# Designing a minibinder for a helix-turn-helix DNA-binding domain protein

Target sequence: MKVLITRGVHRVLTAIHDAPAPPTGLEICRTTGKGSGTVYPILDRLGRAGWIGTRPHPTRDGAWVYHLTYLGQLRAGLEPAARRE

Starting minibinder: MSKEELLKIVKIARPIIAKLLDDKSLSEETLESLDSIMSQFYQFSFPVENGIDASKIKKSVIKALEKLEEIIERLQ

Folding the sequences together gives this model.
């Protein structure tokens, strides 16, 4: 496990966790107010650590959405997304 | 094109896309395309633990680079 939870990392994790549906990277930028040069590298680090996963966007070909894995939720101290059902 | 050569190109392209993604004057359609391209570039850097074949991701990234060129030409 190689991810430090900086303020930026925590904001990205929270944006993914709190989103009503798994967001794109662009949506995460908008929610966090952080530039793409900050957000996408954070997503890469989280993905490499297994804290987030990607899925194809439901309607836009070639686009991806992000979700927290169970490990990501535990490490970030966030409640599992299944609770929103 | 080798994976190493492609990674070098992706590294050069990423800051260009980042600058464009932060440009609020671009259309939503263009921003969504740039998001897709950037996501595919970072997916190429991910380990293949997500069950995605590395050569399939490589083809996807080459296509994303072609689309990036098209977007940049249109913005000139």
């Amino acid at each position: 496990m190689k991810v430090l939870i900086t303020r930026g990392v925590h904001r990205v994790l929270t944006a993914i966790h709190d989103a009503p549906a798994p967001p794109t990277g662009l949506e995460i930028c908008r929610t966090t107010g952080k530039g793409s040069g900050t957000v996408y590298p954070i997503l890469d680090r989280l993905g490499r650590a297994g804290w987030i996963g990607t899925r194809p966007h439901p309607t836009r070909d070639g686009a991806w959405v992000y979700h927290l894995t169970y490990l990501g939720q535990l490490r970030a101290g966030l409640e599992p997304a299944a609770r929103r059902e | 094109m080798s994976k190493e050569e492609l990674l070098k190109i992706v590294k050069i392209a990423r800051p260009i896309i980042a600058k464009l993604l932060d440009d609020k004057s671009l259309s939503e359609e263009t921003l969504e395309s740039l998001d897709s391209i950037m996501s595919q570039f970072y997916q190429f850097s991910f380990p293949v633990e997500n069950g995605i074949d590395a050569s399939k991701i490589k083809k996807s990234v080459i296509k994303a680079l072609e689309k990036l060129e098209e977007i940049i030409e249109r913005l000139q």

All structures and effects described here come from computational prediction, and no binding was measured.

## 1. Mutant L31V+D35E+S36K

L31V+D35E+S36K is strongly disfavored by the calculation, which finds no reliable placement for the binder. In the starting design, Asp35 on binder helix 2 hydrogen-bonds to the target's Gly25 and Leu26 backbone and to its Tyr40. Binder Ser36 bonds to the backbone of target Gly62, while binder Leu31 only grazes the surface. Longer side chains at 35 and 36 may overshoot these partners, though no change is tested alone. The starting sequence remains the working design.

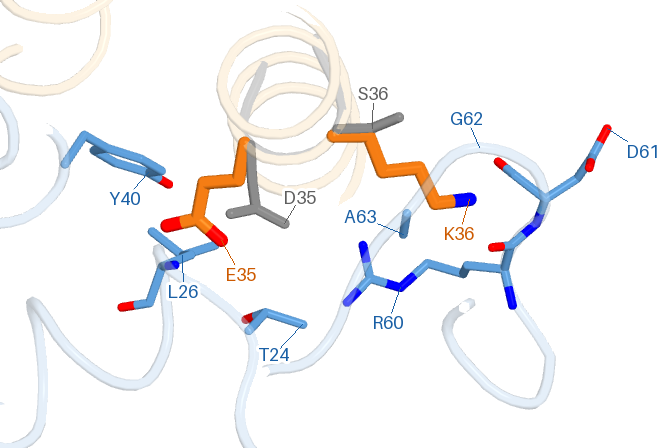
D35E and S36K, laid onto the earlier design's pose near target Leu26, Tyr40 and Gly62, with old side chains gray, new ones orange and target residues blue. These views use one predicted model apiece and draw its polar contacts as dashes; some don't hold up in repeat predictions, and the text doesn't count them.

## 2. Mutant E28R+E32Y+D35S

For E28R+E32Y+D35S the predicted effect is strongly negative, and no dependable complex emerges. Binder Glu28 and Glu32 had formed salt bridges with target Arg30 and Arg60, respectively. The mutant removes both acids along with Asp35, and an arginine at 28 would face a like charge. Lost charge complementarity is a plausible cause. The working design stands.

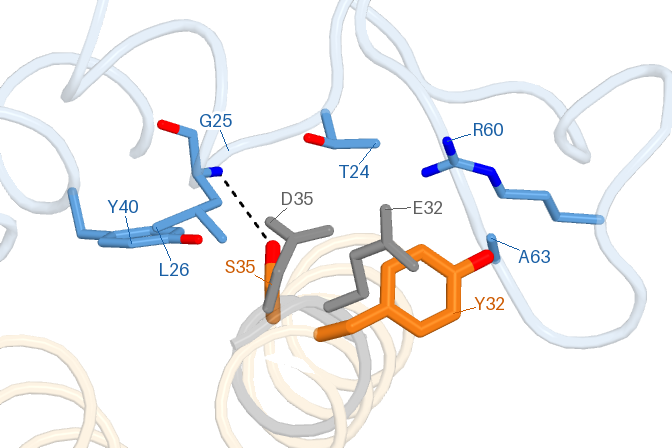
D35S and E32Y near target Gly25, Leu26, Tyr40 and Arg60.

## 3. Mutant L21P+E28D+Q43F

The calculation strongly disfavors L21P+E28D+Q43F, leaving the binding mode unresolved. Leu21 of binder helix 1 had rested against target Ser36 and Tyr40, and proline could disturb both that packing and the helix. Aspartate at 28 has less reach toward target Arg30, and phenylalanine adds bulk where binder Gln43 only brushed target Thr54 and Trp64. None is kept.

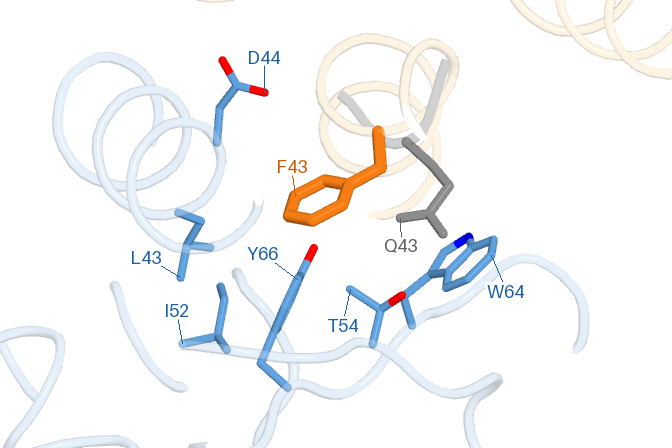
Q43F near target Thr54, Trp64 and Tyr66.

## 4. Mutant A18T+D35F+Y42L

A18T+D35F+Y42L has a negative predicted effect. Binder Phe35 packs against target Gly25, Leu26, Cys29, Ser36 and Tyr40, but cannot make the aspartate's hydrogen bonds. Binder Thr18 loses the backbone bond that alanine made to target Ser36, and binder Leu42 lacks the tyrosine's contact with target Pro41. Binder Asp22 also lets go of target Ser36. Gains elsewhere, including a salt bridge from binder Arg14 to target Asp44, apparently do not compensate, and the mutant is dropped.

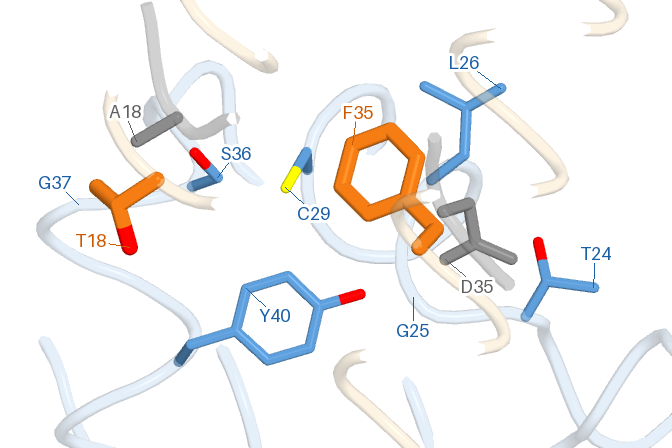
D35F and A18T near target Leu26, Cys29, Ser36 and Tyr40.

## 5. Mutant A18P

A18P is disfavored by the calculation. Proline preserves both the packing and the backbone hydrogen bond to target Ser36, so the contacts do not explain the result. Strain in binder helix 1 is possible, since proline lacks the amide hydrogen that a regular helix uses. Alanine stays.

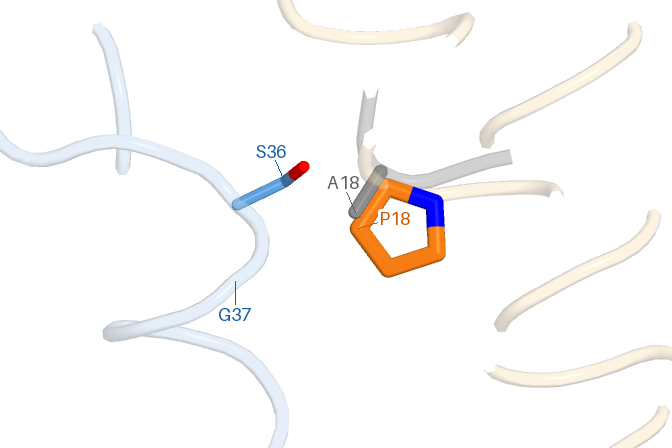
A18P beside target Ser36 and Gly37.

## 6. Mutant S39F

S39F is strongly favored by the calculation. Serine at this helix 2 position touched only target Trp64, whereas phenylalanine lies against Thr54, Trp64 and Tyr66 on the target's strands. Binder Leu31 also settles against target Leu26. A broad, flat ring probably suits this largely aromatic patch by covering surface that serine left open. The mutant becomes the working design.

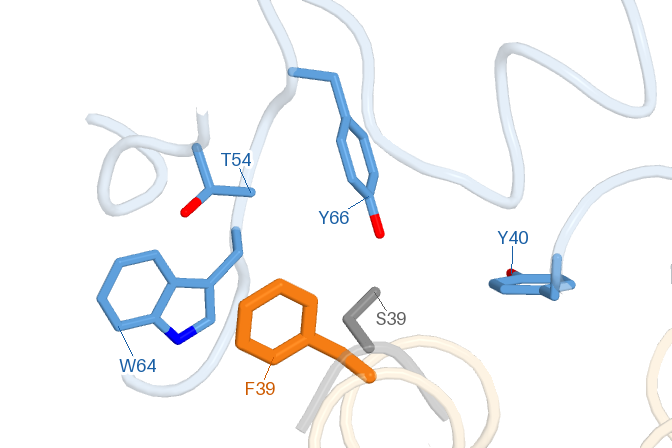
S39F among target Tyr40, Thr54, Trp64 and Tyr66.

## 7. Mutant F39L

With F39L the predicted effect is strongly negative, and the binder can no longer be placed with confidence. Leucine is hydrophobic too, but its branched shape may fit poorly where the ring met target Thr54, Trp64 and Tyr66. Even serine supported a defined complex, so hydrophobicity alone seems insufficient here. Phe39 is retained.

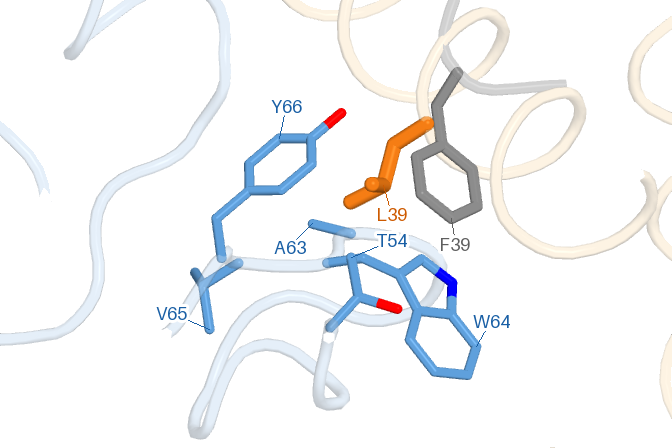
F39L near target Thr54, Trp64 and Tyr66.

## 8. Mutant L21T+D22S+E28P

L21T+D22S+E28P is heavily disfavored and yields no trustworthy complex. Binder Asp22 had hydrogen-bonded to both the backbone and side chain of target Ser36, with binder Leu21 packed alongside. Shorter residues may fall short of these contacts, while proline at 28 removes the charge that paired with target Arg30. Any of these losses could contribute, and the working design is unchanged.

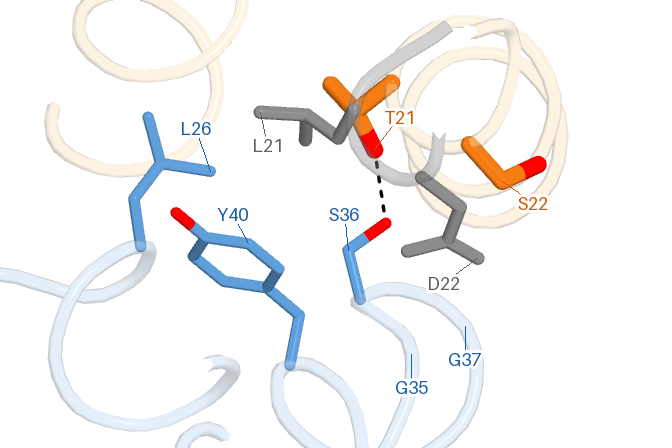
L21T and D22S near target Gly35, Ser36 and Tyr40.

## 9. Mutant Y42N

The predicted effect of Y42N is strongly negative. Binder Tyr42 lay across Tyr40, Pro41 and Asp44 of a target helix, while asparagine reaches only Asp44. New contacts, including a salt bridge from binder Arg14 to that aspartate, do not rescue the mutant. This single change suggests that the site needs a large packing surface, and tyrosine stays.

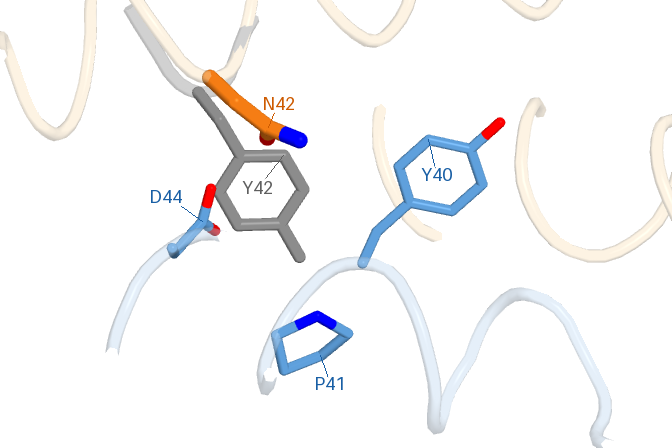
Y42N facing target Tyr40, Pro41 and Asp44.

## 10. Mutant E32Q+F46A+K58E

The calculation favors E32Q+F46A+K58E. Binder Gln32 still packs against target Arg60, although the salt bridge is gone. Binder Ala46 touches target Arg48 as phenylalanine did, and position 58 on helix 3 makes no lasting contact with either side chain. The contacts offer no clear reason for the gain, but they show that the Arg60 salt bridge is dispensable in this combination. All three changes enter the working design.

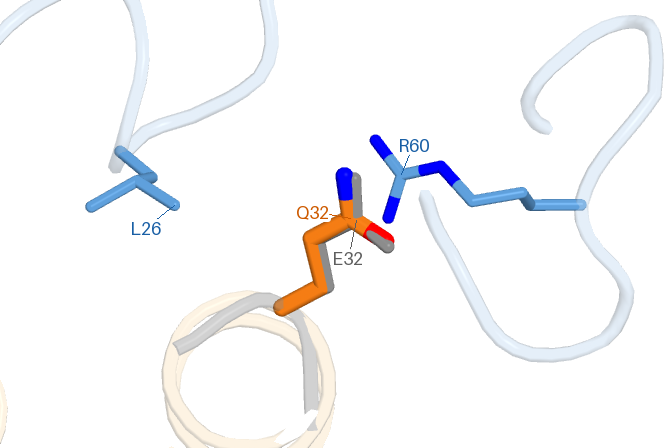
E32Q near target Leu26 and Arg60.

## 11. Mutant E28R+D35E+E49Q

E28R+D35E+E49Q has a strongly negative predicted effect, with no settled binding mode. It removes the salt bridges from binder Glu28 to target Arg30 and from binder Glu49 to target Arg48. Glutamate at 35 keeps the charge, but its extra methylene may misalign the hydrogen bonds to the target backbone. Their separate effects are unknown, and none is carried forward.

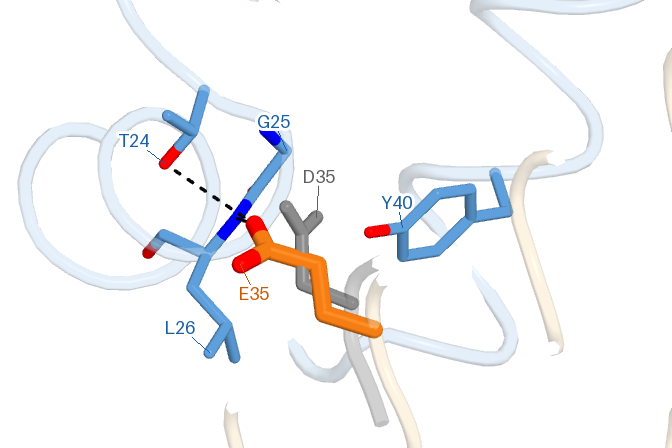
D35E near target Gly25, Leu26 and Tyr40.

## 12. Mutant I12G+I52V+E69V

For I12G+I52V+E69V the predicted effect is positive. These positions lie in binder helix 1, a loop and helix 3, and none holds a steady contact with the target before or after. Elsewhere, binder Tyr42 picks up packing on target Pro41, and binder Ser45 gains a hydrogen bond to target Arg48. The benefit may come from an indirect adjustment of the binder's helices. This mutant is the new working design.

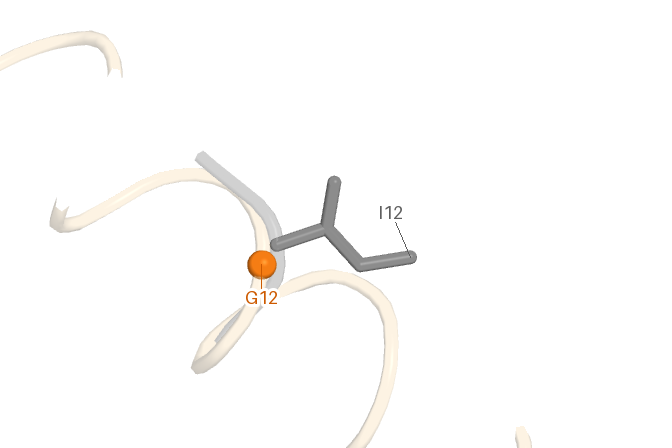
I12G, with no target residue close enough to be drawn.

## 13. Mutant L65H

The calculation disfavors L65H. Neither residue at this helix 3 position engages the target steadily, yet the bond from binder Ser45 to target Arg48 disappears. Replacing leucine with a polar ring may unsettle the binder's own packing. Leu65 is kept.

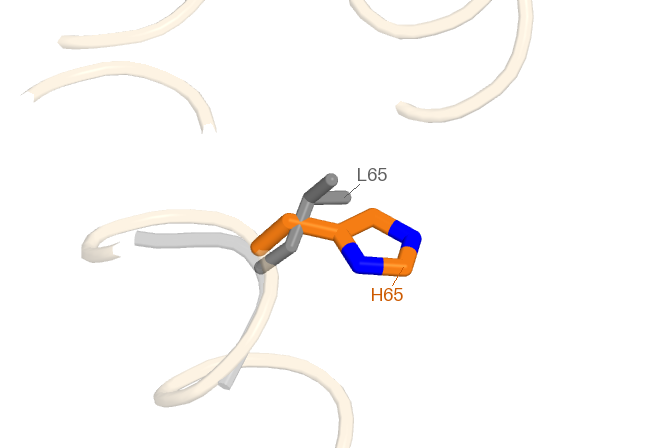
L65H, with no target residue within drawing range.

## 14. Mutant S45A+E49D+N50S

S45A+E49D+N50S is disfavored by the calculation. Binder Ala45 cannot make the serine's hydrogen bond to target Arg48, and binder Asp49, shorter than glutamate, loses the salt bridge to the same arginine. Position 50 has no steady target contact either way. A looser hold on Arg48 is a likely explanation, and the working design stays as it was.

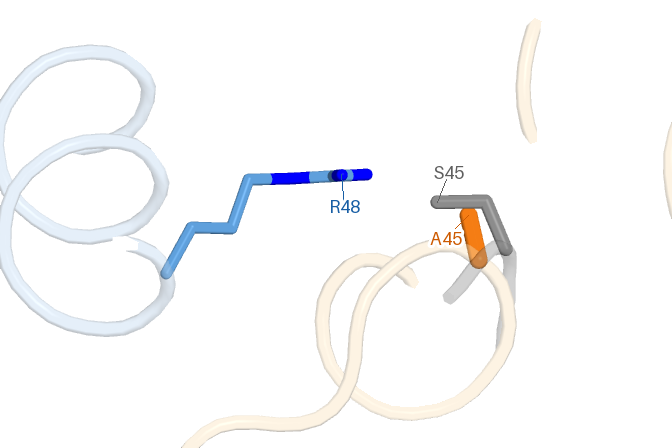
S45A beside target Arg48.

## 15. Mutant A18Q+M38W+Y42M

The predicted effect of A18Q+M38W+Y42M is strongly negative, and the binder's position becomes uncertain. Glutamine and tryptophan add bulk where binder Ala18 met target Ser36 and binder Met38 met target Tyr40. Methionine at 42 removes the ring that covered target Tyr40, Pro41 and Asp44. Crowding and lost packing may both contribute, and the changes are discarded.

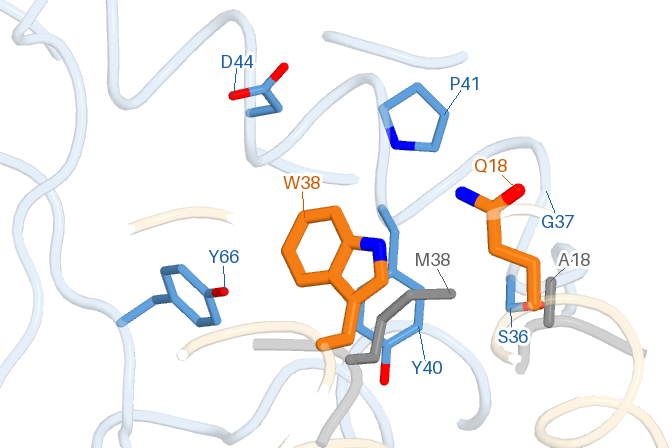
A18Q and M38W near target Ser36, Gly37, Tyr40 and Pro41.

## 16. Mutant I17V+S45A+N50S

I17V+S45A+N50S is favored by the calculation. Binder Ala45 again merely brushes target Arg48, and positions 17 and 50 make no steady target contact, so the contacts leave the gain unexplained. Unlike mutant 14, this one keeps binder Glu49, suggesting that its salt bridge matters more than the Ser45 hydrogen bond. I17V also differs between them, so the comparison is not decisive. All three changes join the working design.

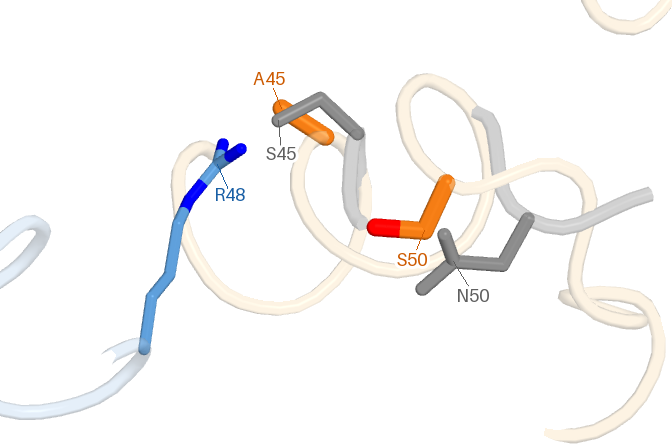
S45A and N50S near target Arg48.

## 17. Mutant Q32E+F39N+L65H

The calculation strongly disfavors Q32E+F39N+L65H. Binder Asn39 hydrogen-bonds to target Trp64 but gives up the packing on Thr54 and Tyr66. Binder Glu32 gains a backbone hydrogen bond with target Arg60, and binder Asp35 forms a salt bridge to that arginine while losing its bond to target Gly25. The bond from binder Ser36 to target Gly62 also goes. Loss of the ring probably matters, though L65H was already disfavored alone. The mutant is not adopted.

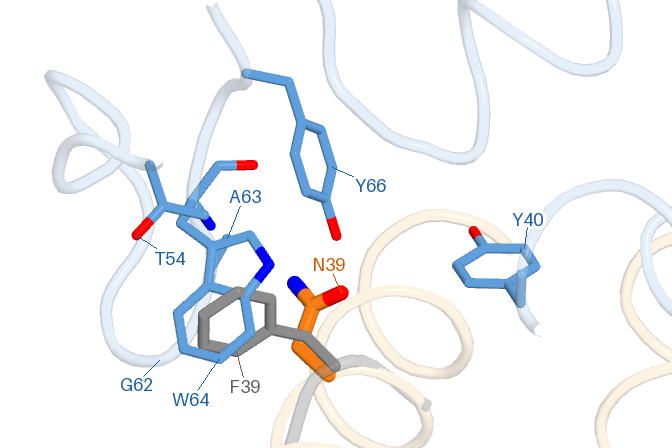
F39N near target Thr54, Trp64 and Tyr66.

## What the target wants from a binder

The best design overall is mutant 16. It carries I12G+I17V+E32Q+S39F+S45A+F46A+N50S+I52V+K58E+E69V and is strongly favored over the start, with a confidently predicted interface.

Final sequence: MSKEELLKIVKGARPIVAKLLDDKSLSEETLQSLDSIMFQFYQFAAPVESGVDASKIEKSVIKALEKLVEIIERLQ

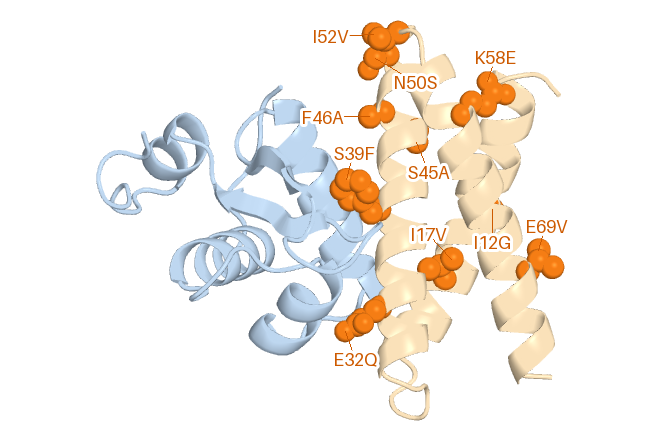
The final complex, with the target pale blue, the binder pale orange and side chains that differ from the start as orange spheres.

The predictions favor aromatic rings on binder helix 2: Phe39 against target Thr54, Trp64 and Tyr66, and Tyr42 against target Tyr40, Pro41 and Asp44. Both are supported by single changes. Binder Leu21 and Met38 add nonpolar packing on target Tyr40, as binder Leu31 does on target Leu26.

Around this packing, the favored designs keep short polar side chains that bond to the target backbone: Asp35 to target Gly25 and Leu26, Asp22 to target Ser36, and Ser36 to target Gly62. Binder Glu28 and Glu49 reach target Arg30 and Arg48, while a neutral Gln32 suffices beside target Arg60. Evidence for these positions comes from combined changes and is less certain. Binder position 18 does best with a small alanine next to target Ser36.

The predictions argue against leucine at binder position 39, asparagine at 42, proline at 18 and histidine at 65. More tentatively, they argue against replacing Asp35 or shortening or removing the acids at 28 and 49.